The target, a UPF0033 domain-containing protein: MVKINALKGQKIIFDEFKTNCGDLMAEQKIDVKGETCPVPLVEARKALRKAAPGDIVEIEGTHPASKKEIPMAVEALGLELVDIQEKNGIWTIKIRK

The starting binder, a 120-residue nanobody: QVKLQQSGGGLVQPGGSLRLSCAASESISKFNALGWYRQAPGNQRELVATIYSSGVLDYADSVKGRFTISRDNAKNTVYLQMNNLEPGDTAVYYCNLAEMDEDFNPEEYWGQGTQVTVSS

Modelled complex:
Amino acid sequence: MVKINALKGQKIIFDEFKTNCGDLMAEQKIDVKGETCPVPLVEARKALRKAAPGDIVEIEGTHPASKKEIPMAVEALGLELVDIQEKNGIWTIKIRK
Amino acid sequence: QVKLQQSGGGLVQPGGSLRLSCAASESISKFNALGWYRQAPGNQRELVATIYSSGVLDYADSVKGRFTISRDNAKNTVYLQMNNLEPGDTAVYYCNLAEMDEDFNPEEYWGQGTQVTVSS
Repeated sequence: MVKINALKGQKIIFDEFKTNCGDLMAEQKIDVKGETCPVPLVEARKALRKAAPGDIVEIEGTHPASKKEIPMAVEALGLELVDIQEKNGIWTIKIRK
Repeated sequence: QVKLQQSGGGLVQPGGSLRLSCAASESISKFNALGWYRQAPGNQRELVATIYSSGVLDYADSVKGRFTISRDNAKNTVYLQMNNLEPGDTAVYYCNLAEMDEDFNPEEYWGQGTQVTVSS
């Protein structure tokens, strides 16, 4: 009786730890294609506020000015700018919280 | 005020090389973004290359593999090495140093511009 409850409790805690550790690497994708200032930067900041430390926020857009402003804001916040890429007029910025 | 002095540029034949320099009046290590832009007659100013303080690079597709942005923090200078130049690279080139303050206000500093002409 007691051992059954203790084993179940330990299993639940272990699964919660693994689930929580897996969620530390969560990734959010934000689509701001076709949007112009200030929407891309506002949506990026909103996503970064909601993200947990270690999460990846990936933002996809088309506005040239925002392609520069978002990385600069990321660095000003002390966050990690992981990568910037562009293909067919669509840029992608990857940020770690 | 940060002051930027550009040098380099000039007339070159297609396939040639040039190196542009942009010297700052103070430390460049404080800036979030260091970059080069260009403007051809009748066109809007466009990005050529940016290096962020993280080391992340962003090149225009038209110059990838031919142009290299670099920095020398000891000399407070940003460089653009331009190889295999094409007539389409003809433009006035501007260096740009940018920082974002704690209130997320961008401050940008521009060089005076350097003419690059690639003629057949």

The site centered on a target helix running from Lys67 to Leu77. It offered a hydrophobic patch around Pro71 and Met72, bordered by the charges of Lys67, Lys68 and Glu75, with Leu81 and Ile84 on a neighboring strand. The nanobody's CDR2 loop spanned helix and strand, CDR1 touched target Met72, and CDR3 lay along the helix and reached target Arg45.

Residues are numbered sequentially along each chain, not by an antibody scheme. All structures and binding effects were computed, and none was tested experimentally. A script chose each candidate's replacements and applied them to the current lead, the best design up to that point.

## Candidate 1: S54G/D58S

In CDR2, Ser54 hydrogen-bonded to target Glu75 through both backbone and side chain, while Asp58 formed a salt bridge with target Lys67. Predicted affinity rose, and the candidate became the current lead.

Gly54 kept the backbone bond, Ser58 settled against target Ile84, and the backbone of binder Tyr59 gained a hydrogen bond to target Lys67. The loop may have seated better, making up for the lost salt bridge.

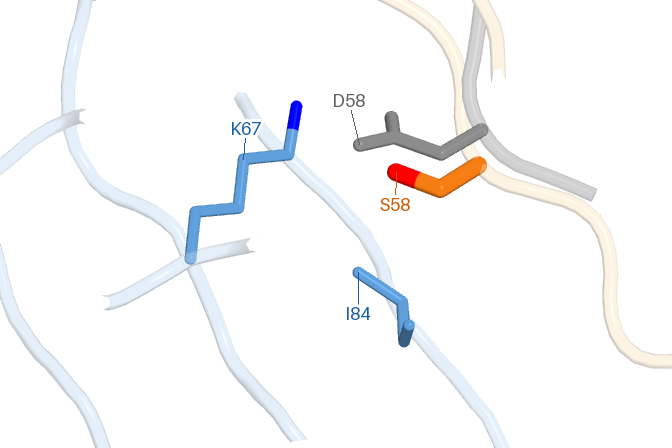
D58S, with the old side chain in gray, the new one in orange, and target Lys67 and Ile84 in blue. These views use one predicted model apiece and draw its polar contacts as dashes; only those that persist from model to model count as bonds in the text.

## Candidate 2: Y52F/S53F/P106Y

Binder Tyr52 rested on target Pro71, Leu81 and Ile84, and Ser53 beside it bonded to target Glu75. Pro106, in CDR3, had no lasting contact. This candidate came out ahead in the prediction, and all three replacements were carried forward.

Phe52 additionally reached target Lys68 and Met72, while Phe53 kept only the backbone bond. Tyr106 hydrogen-bonded to target Lys68 and leaned on Met72. Fuller aromatic coverage of the helix plausibly helped.

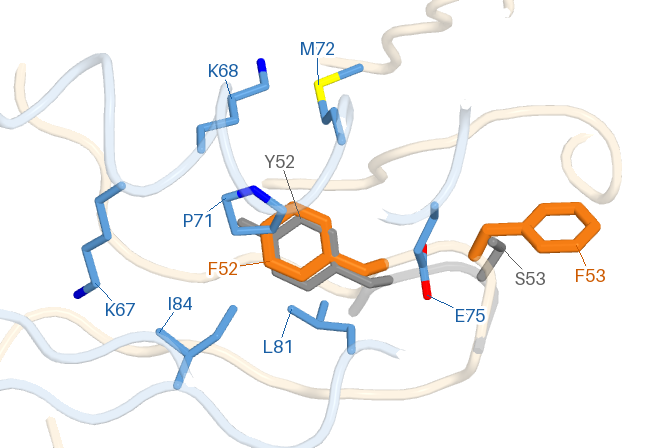
Y52F/S53F beside target Lys67, Lys68, Pro71, Met72, Glu75, Leu81 and Ile84.

## Candidate 3: S58L/A98P

Binder Ser58 touched target Ile84, and Ala98 in CDR3 sat against target Met72. Predicted binding was greatly reduced.

Leu58 shifted to target Lys67, and Pro98 still met target Met72. Binder Tyr59 and Tyr106 lost their hydrogen bonds, and framework Asp61 sat near the like charge of target Glu86. Either replacement could have nudged the loops out of position.

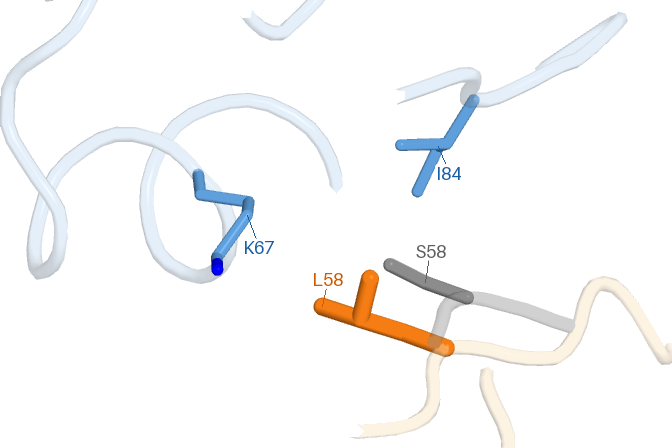
S58L with target Lys67 and Ile84.

## Candidate 4: L34V/F53S

Leu34 in CDR1 made no consistent target contact, and binder Phe53 held target Glu75 through its backbone. Predicted binding was essentially unchanged, so the current lead stayed.

Ser53 regained its side-chain bond to that glutamate, and Val34 remained off the interface. The backbone bond, common to serine and phenylalanine, probably mattered more than the choice between them.

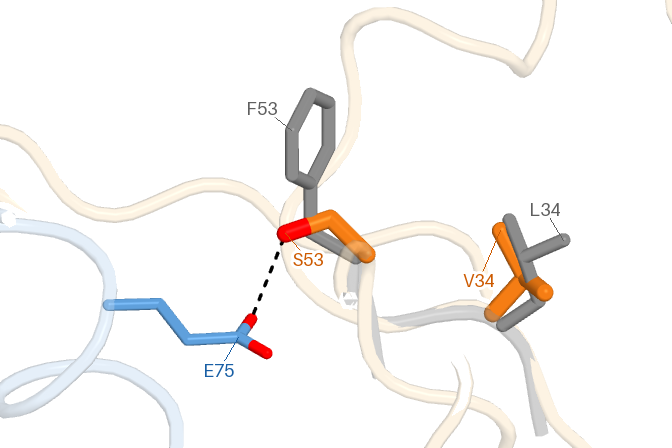
F53S/L34V with target Glu75.

## Candidate 5: F31Y/Y59F

Phe31 in CDR1 had no regular partner on the target, while Tyr59 in CDR2 used its backbone to bond to target Lys67. Predicted binding improved, making this the current lead.

Tyr31 likewise found no partner, Phe59 preserved the bond, and framework Leu47 gained contact with target Lys68. A subtle repositioning is possible, but the replaced residues' contacts did not explain the gain.

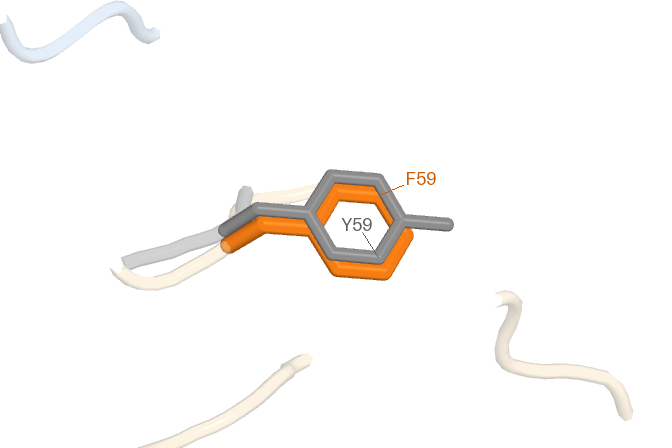
Y59F, with no target residue near enough to be drawn.

## Candidate 6: S58K/Y106M

Binder Ser58 lay against target Ile84, and binder Tyr106 engaged target Lys68 and Met72. Predicted affinity fell sharply.

The complex could not be modeled reliably. Methionine lacks tyrosine's hydrogen-bonding hydroxyl, and the new lysine may have repelled target Lys67.

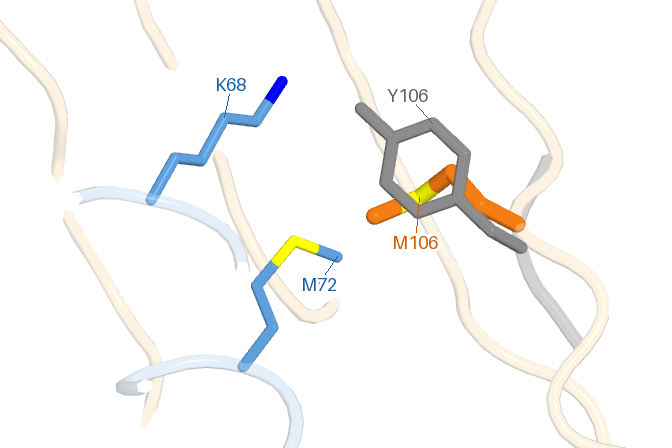
Y106M overlaid on the earlier design's pose, with target Lys68 and Met72.

## Candidate 7: L57Y/M100L/D103E

Binder Leu57 grazed target Ile84. In CDR3, Met100 covered target Met72 and Ala73, while Asp103 had no stable contact. The candidate came out behind in the prediction.

Tyr57 and Glu103 added no contacts, Leu100 lost target Ala73, and binder Phe104 lost target Leu41 and Leu77. Branched leucine may have followed the helix less well than flexible methionine, though its effect was not isolated.

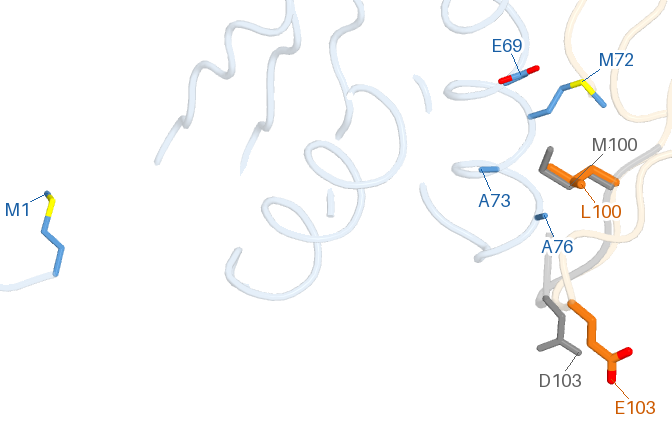
M100L/D103E near target Glu69, Met72, Ala73 and Ala76.

## Candidate 8: F53W/S58N

Within CDR2, Phe53 made a backbone bond to target Glu75, and Ser58 contacted target Ile84. Replacing them brought a large fall in predicted affinity.

Trp53 kept its bond, and Asn58 even added one to target Lys67. Binder Leu47 slipped off target Lys68, but the contacts hardly accounted for so large a loss.

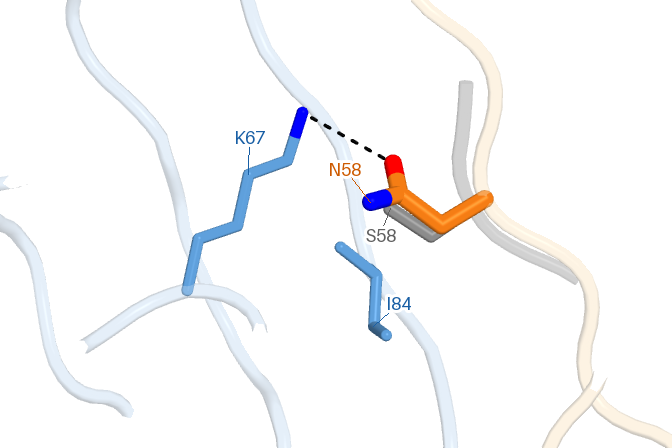
S58N beside target Lys67 and Ile84.

## Candidate 9: A98D/E102V

In CDR3, Ala98 touched target Met72, and Glu102 skimmed target Ala76 and Leu77. Predicted binding was reduced.

Val102 stayed peripheral. Asp98 formed a salt bridge with target Lys68, but binder Tyr106 and Glu108 lost their bonds to that lysine. The new charge seems to have competed with existing partners.

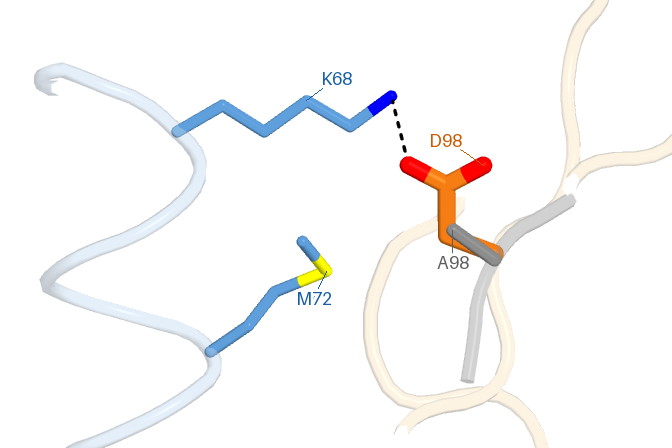
A98D with target Lys68 and Met72.

## Candidate 10: S58Y/E99L

Binder Ser58 rested on target Ile84, while Glu99 in CDR3 only brushed target Met72. The prediction put this candidate about level with the current lead, which was retained.

Leu99 remained marginal. Tyr58 hydrogen-bonded to target Lys67 and Glu86, but binder Phe52 and Val56 lost target Ile84. A large residue could therefore fit here, with gains and losses apparently canceling.

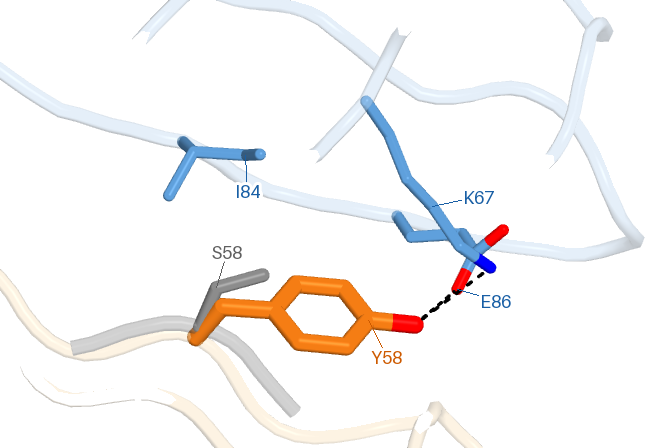
S58Y among target Lys67, Ile84 and Glu86.

## Candidate 11: F52L/F59Y

Binder Phe52 bridged the target's helix and strand, and binder Phe59 made a backbone bond to target Lys67. This pair came out far behind in the prediction.

Leu52 reached only target Lys68 and Pro71, and the backbone bonds from binder positions 53, 54 and 59 disappeared. Since Tyr59 had made its bond in earlier leads, losing the ring at 52 was the likelier cause.

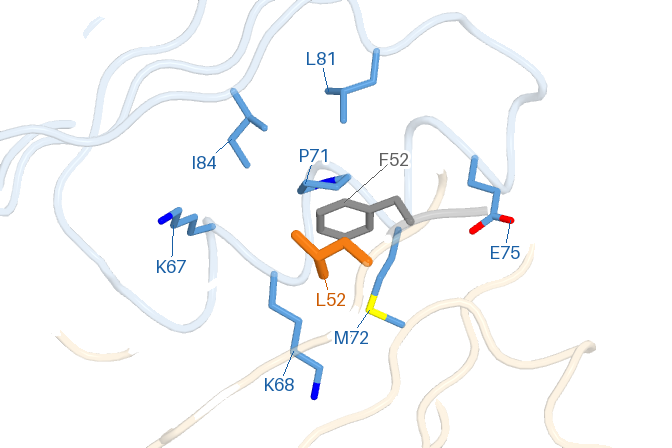
F52L with target Lys67, Lys68, Pro71, Met72, Glu75, Leu81 and Ile84.

## Candidate 12: A33P/G54D

Ala33 in CDR1 touched target Met72, and the backbone of binder Gly54 bonded to target Glu75. Predicted affinity fell steeply.

No dependable binding pose emerged. Aspartate would bring a negative charge close to that glutamate, and proline might distort CDR1.

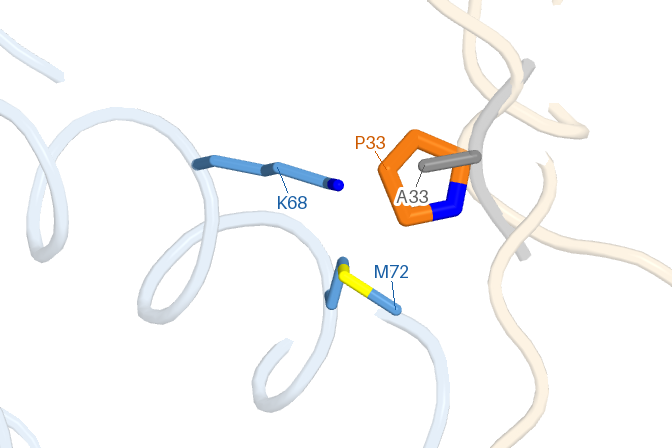
A33P superimposed on the earlier design's pose, beside target Lys68 and Met72.

## Candidate 13: F53T/A98L

Binder Phe53 supplied a backbone bond to target Glu75, and binder Ala98 lay against target Met72. Predicted binding was much reduced.

The nanobody's placement was uncertain. Position 53 had already accepted serine, which resembles threonine, so crowding by Leu98 seemed the more plausible cause.

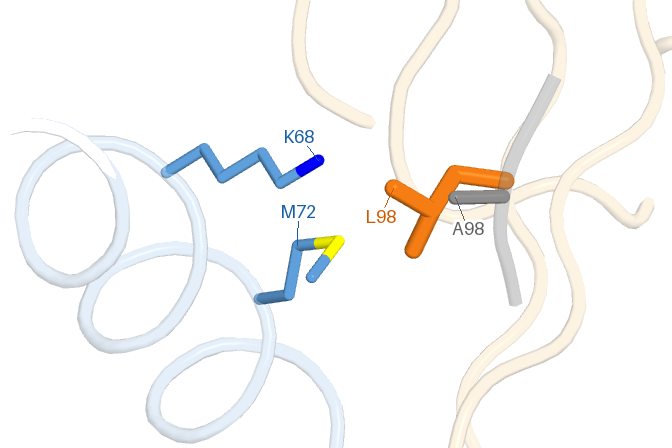
A98L next to target Lys68 and Met72.

## Candidate 14: A33F/A98V/M100Y

Binder Ala33, Ala98 and Met100 all touched target Met72, the last also reaching target Ala73. The candidate finished far behind in the prediction.

Modeling gave no trustworthy arrangement. Bulkier side chains converging on one methionine may have left it too little room.

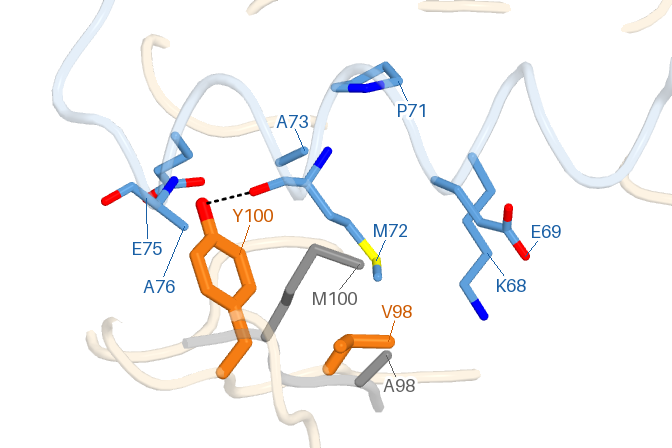
M100Y/A98V along the target helix, including Lys68, Met72, Ala73 and Ala76.

## Candidate 15: G54K/L57I/D101W

Binder Gly54 bonded to target Glu75, while binder Leu57 and Asp101 lightly touched target Ile84 and Ala76, respectively. Predicted affinity fell.

Lys54 kept the backbone bond and lay against the glutamate without forming a salt bridge. Ile57 lost contact, Trp101 stayed marginal, and binder Leu47 left target Lys68. The loop may prefer glycine's flexibility, although the contacts gave no clear answer.

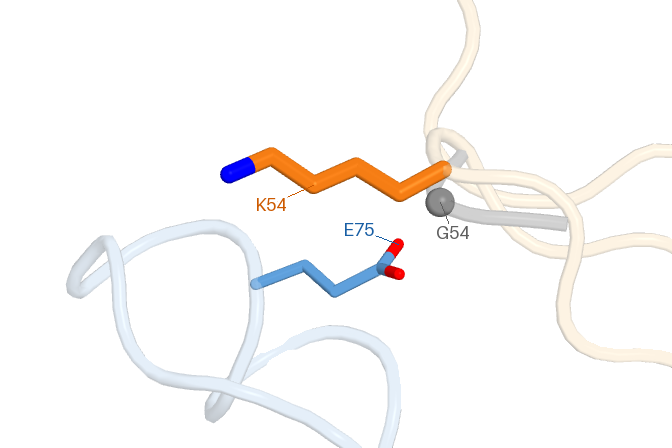
G54K beside target Glu75.

## Candidate 16: N96I/F104P

In CDR3, Asn96 hydrogen-bonded to target Lys68, and Phe104 nestled among target Leu41, Arg45, Ala73 and Leu77. Predicted binding was severely reduced.

The pose was too uncertain to interpret. Isoleucine's side chain cannot hydrogen-bond, and proline would probably cover less of the patch, so both may have contributed.

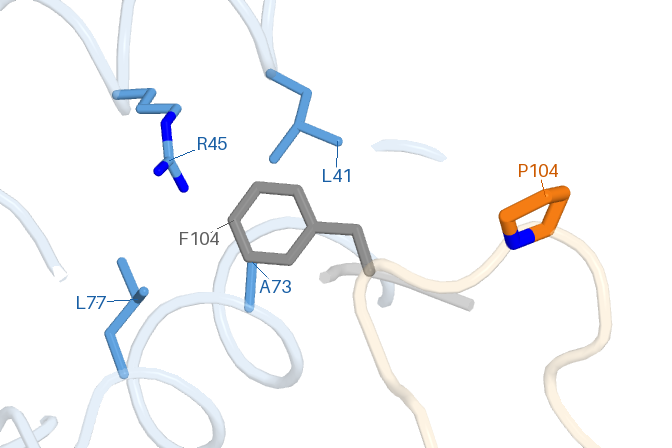
F104P placed on the earlier design's pose, with target Leu41, Arg45, Ala73 and Leu77.

## Candidate 17: L57E/F104L

Binder Leu57 just reached target Ile84, while binder Phe104 covered target Leu41, Arg45, Ala73 and Leu77. Predicted affinity held roughly steady, and the current lead remained.

Glu57 stayed at the fringe. Leu104 kept those partners except target Leu41, suggesting that an aliphatic side chain could stand in for the ring.

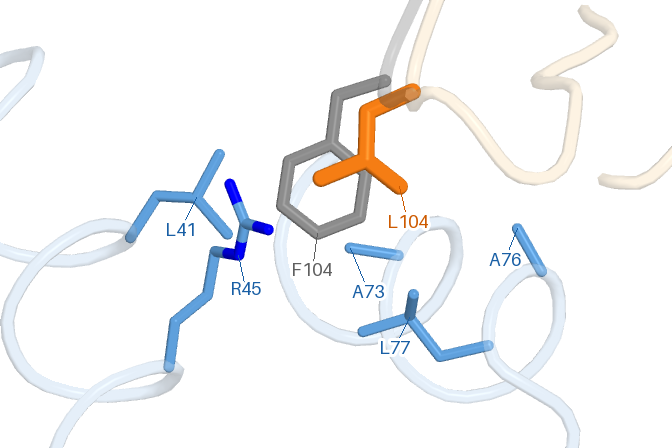
F104L with target Leu41, Arg45, Ala73, Ala76 and Leu77.

## Candidate 18: F53W/V56D/D103T

In CDR2, Phe53 bonded to target Glu75, and Val56 lay on target Leu81 and Ile84. Binder Asp103 had no persistent contact. The prediction placed this candidate far behind.

No reliable complex was obtained. Pressing aspartate against hydrophobic strand residues was probably costly, though Trp53 had also featured in candidate 8's large loss.

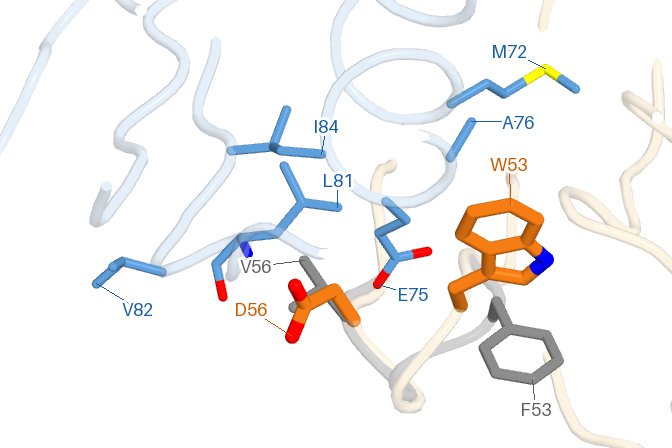
V56D/F53W overlaid on the earlier design's pose, near target Met72, Glu75, Leu81 and Ile84.

## What the target wanted

The best design overall was candidate 5, which carried F31Y/Y52F/S53F/S54G/D58S/Y59F/P106Y and came out far ahead of the start in the prediction.

Its sequence: QVKLQQSGGGLVQPGGSLRLSCAASESISKYNALGWYRQAPGNQRELVATIFFGGVLSFADSVKGRFTISRDNAKNTVYLQMNNLEPGDTAVYYCNLAEMDEDFNYEEYWGQGTQVTVSS

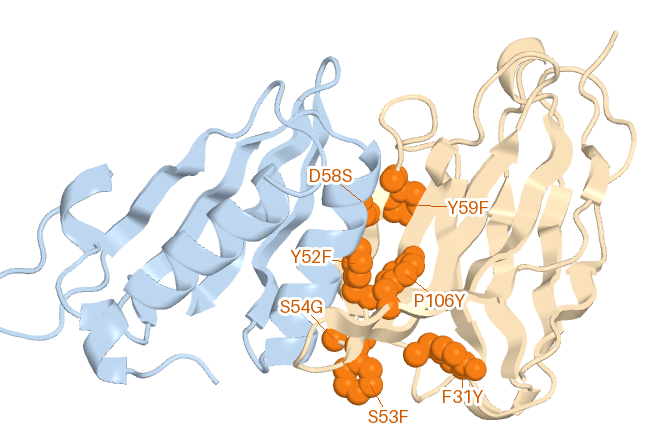
The whole final complex, with the target in pale blue, the binder in pale orange, and side chains that differ from the start as orange spheres.

The predictions favored a close hydrophobic fit around target Met72: small alanines at binder positions 33 and 98, flexible Met100, and aromatic rings at 52 and 106. Binder Phe52 and Val56 covered the target strand, while position 104 accepted phenylalanine or leucine.

They also favored preserving the polar anchors. Binder Tyr37, Asn96, Tyr106 and Glu108 surrounded target Lys68, and the CDR2 backbone held target Glu75 and Lys67, with glycine at 54 in every improved design. Serine or phenylalanine served at binder position 53, and serine or tyrosine at 58.

Because replacements came in groups, individual blame remained an inference. Still, the predictions argued against bulk or proline at binder positions 33 and 98, removing the ring at 52, acidic residues at 54 or 56, and new polar contacts that displaced existing ones.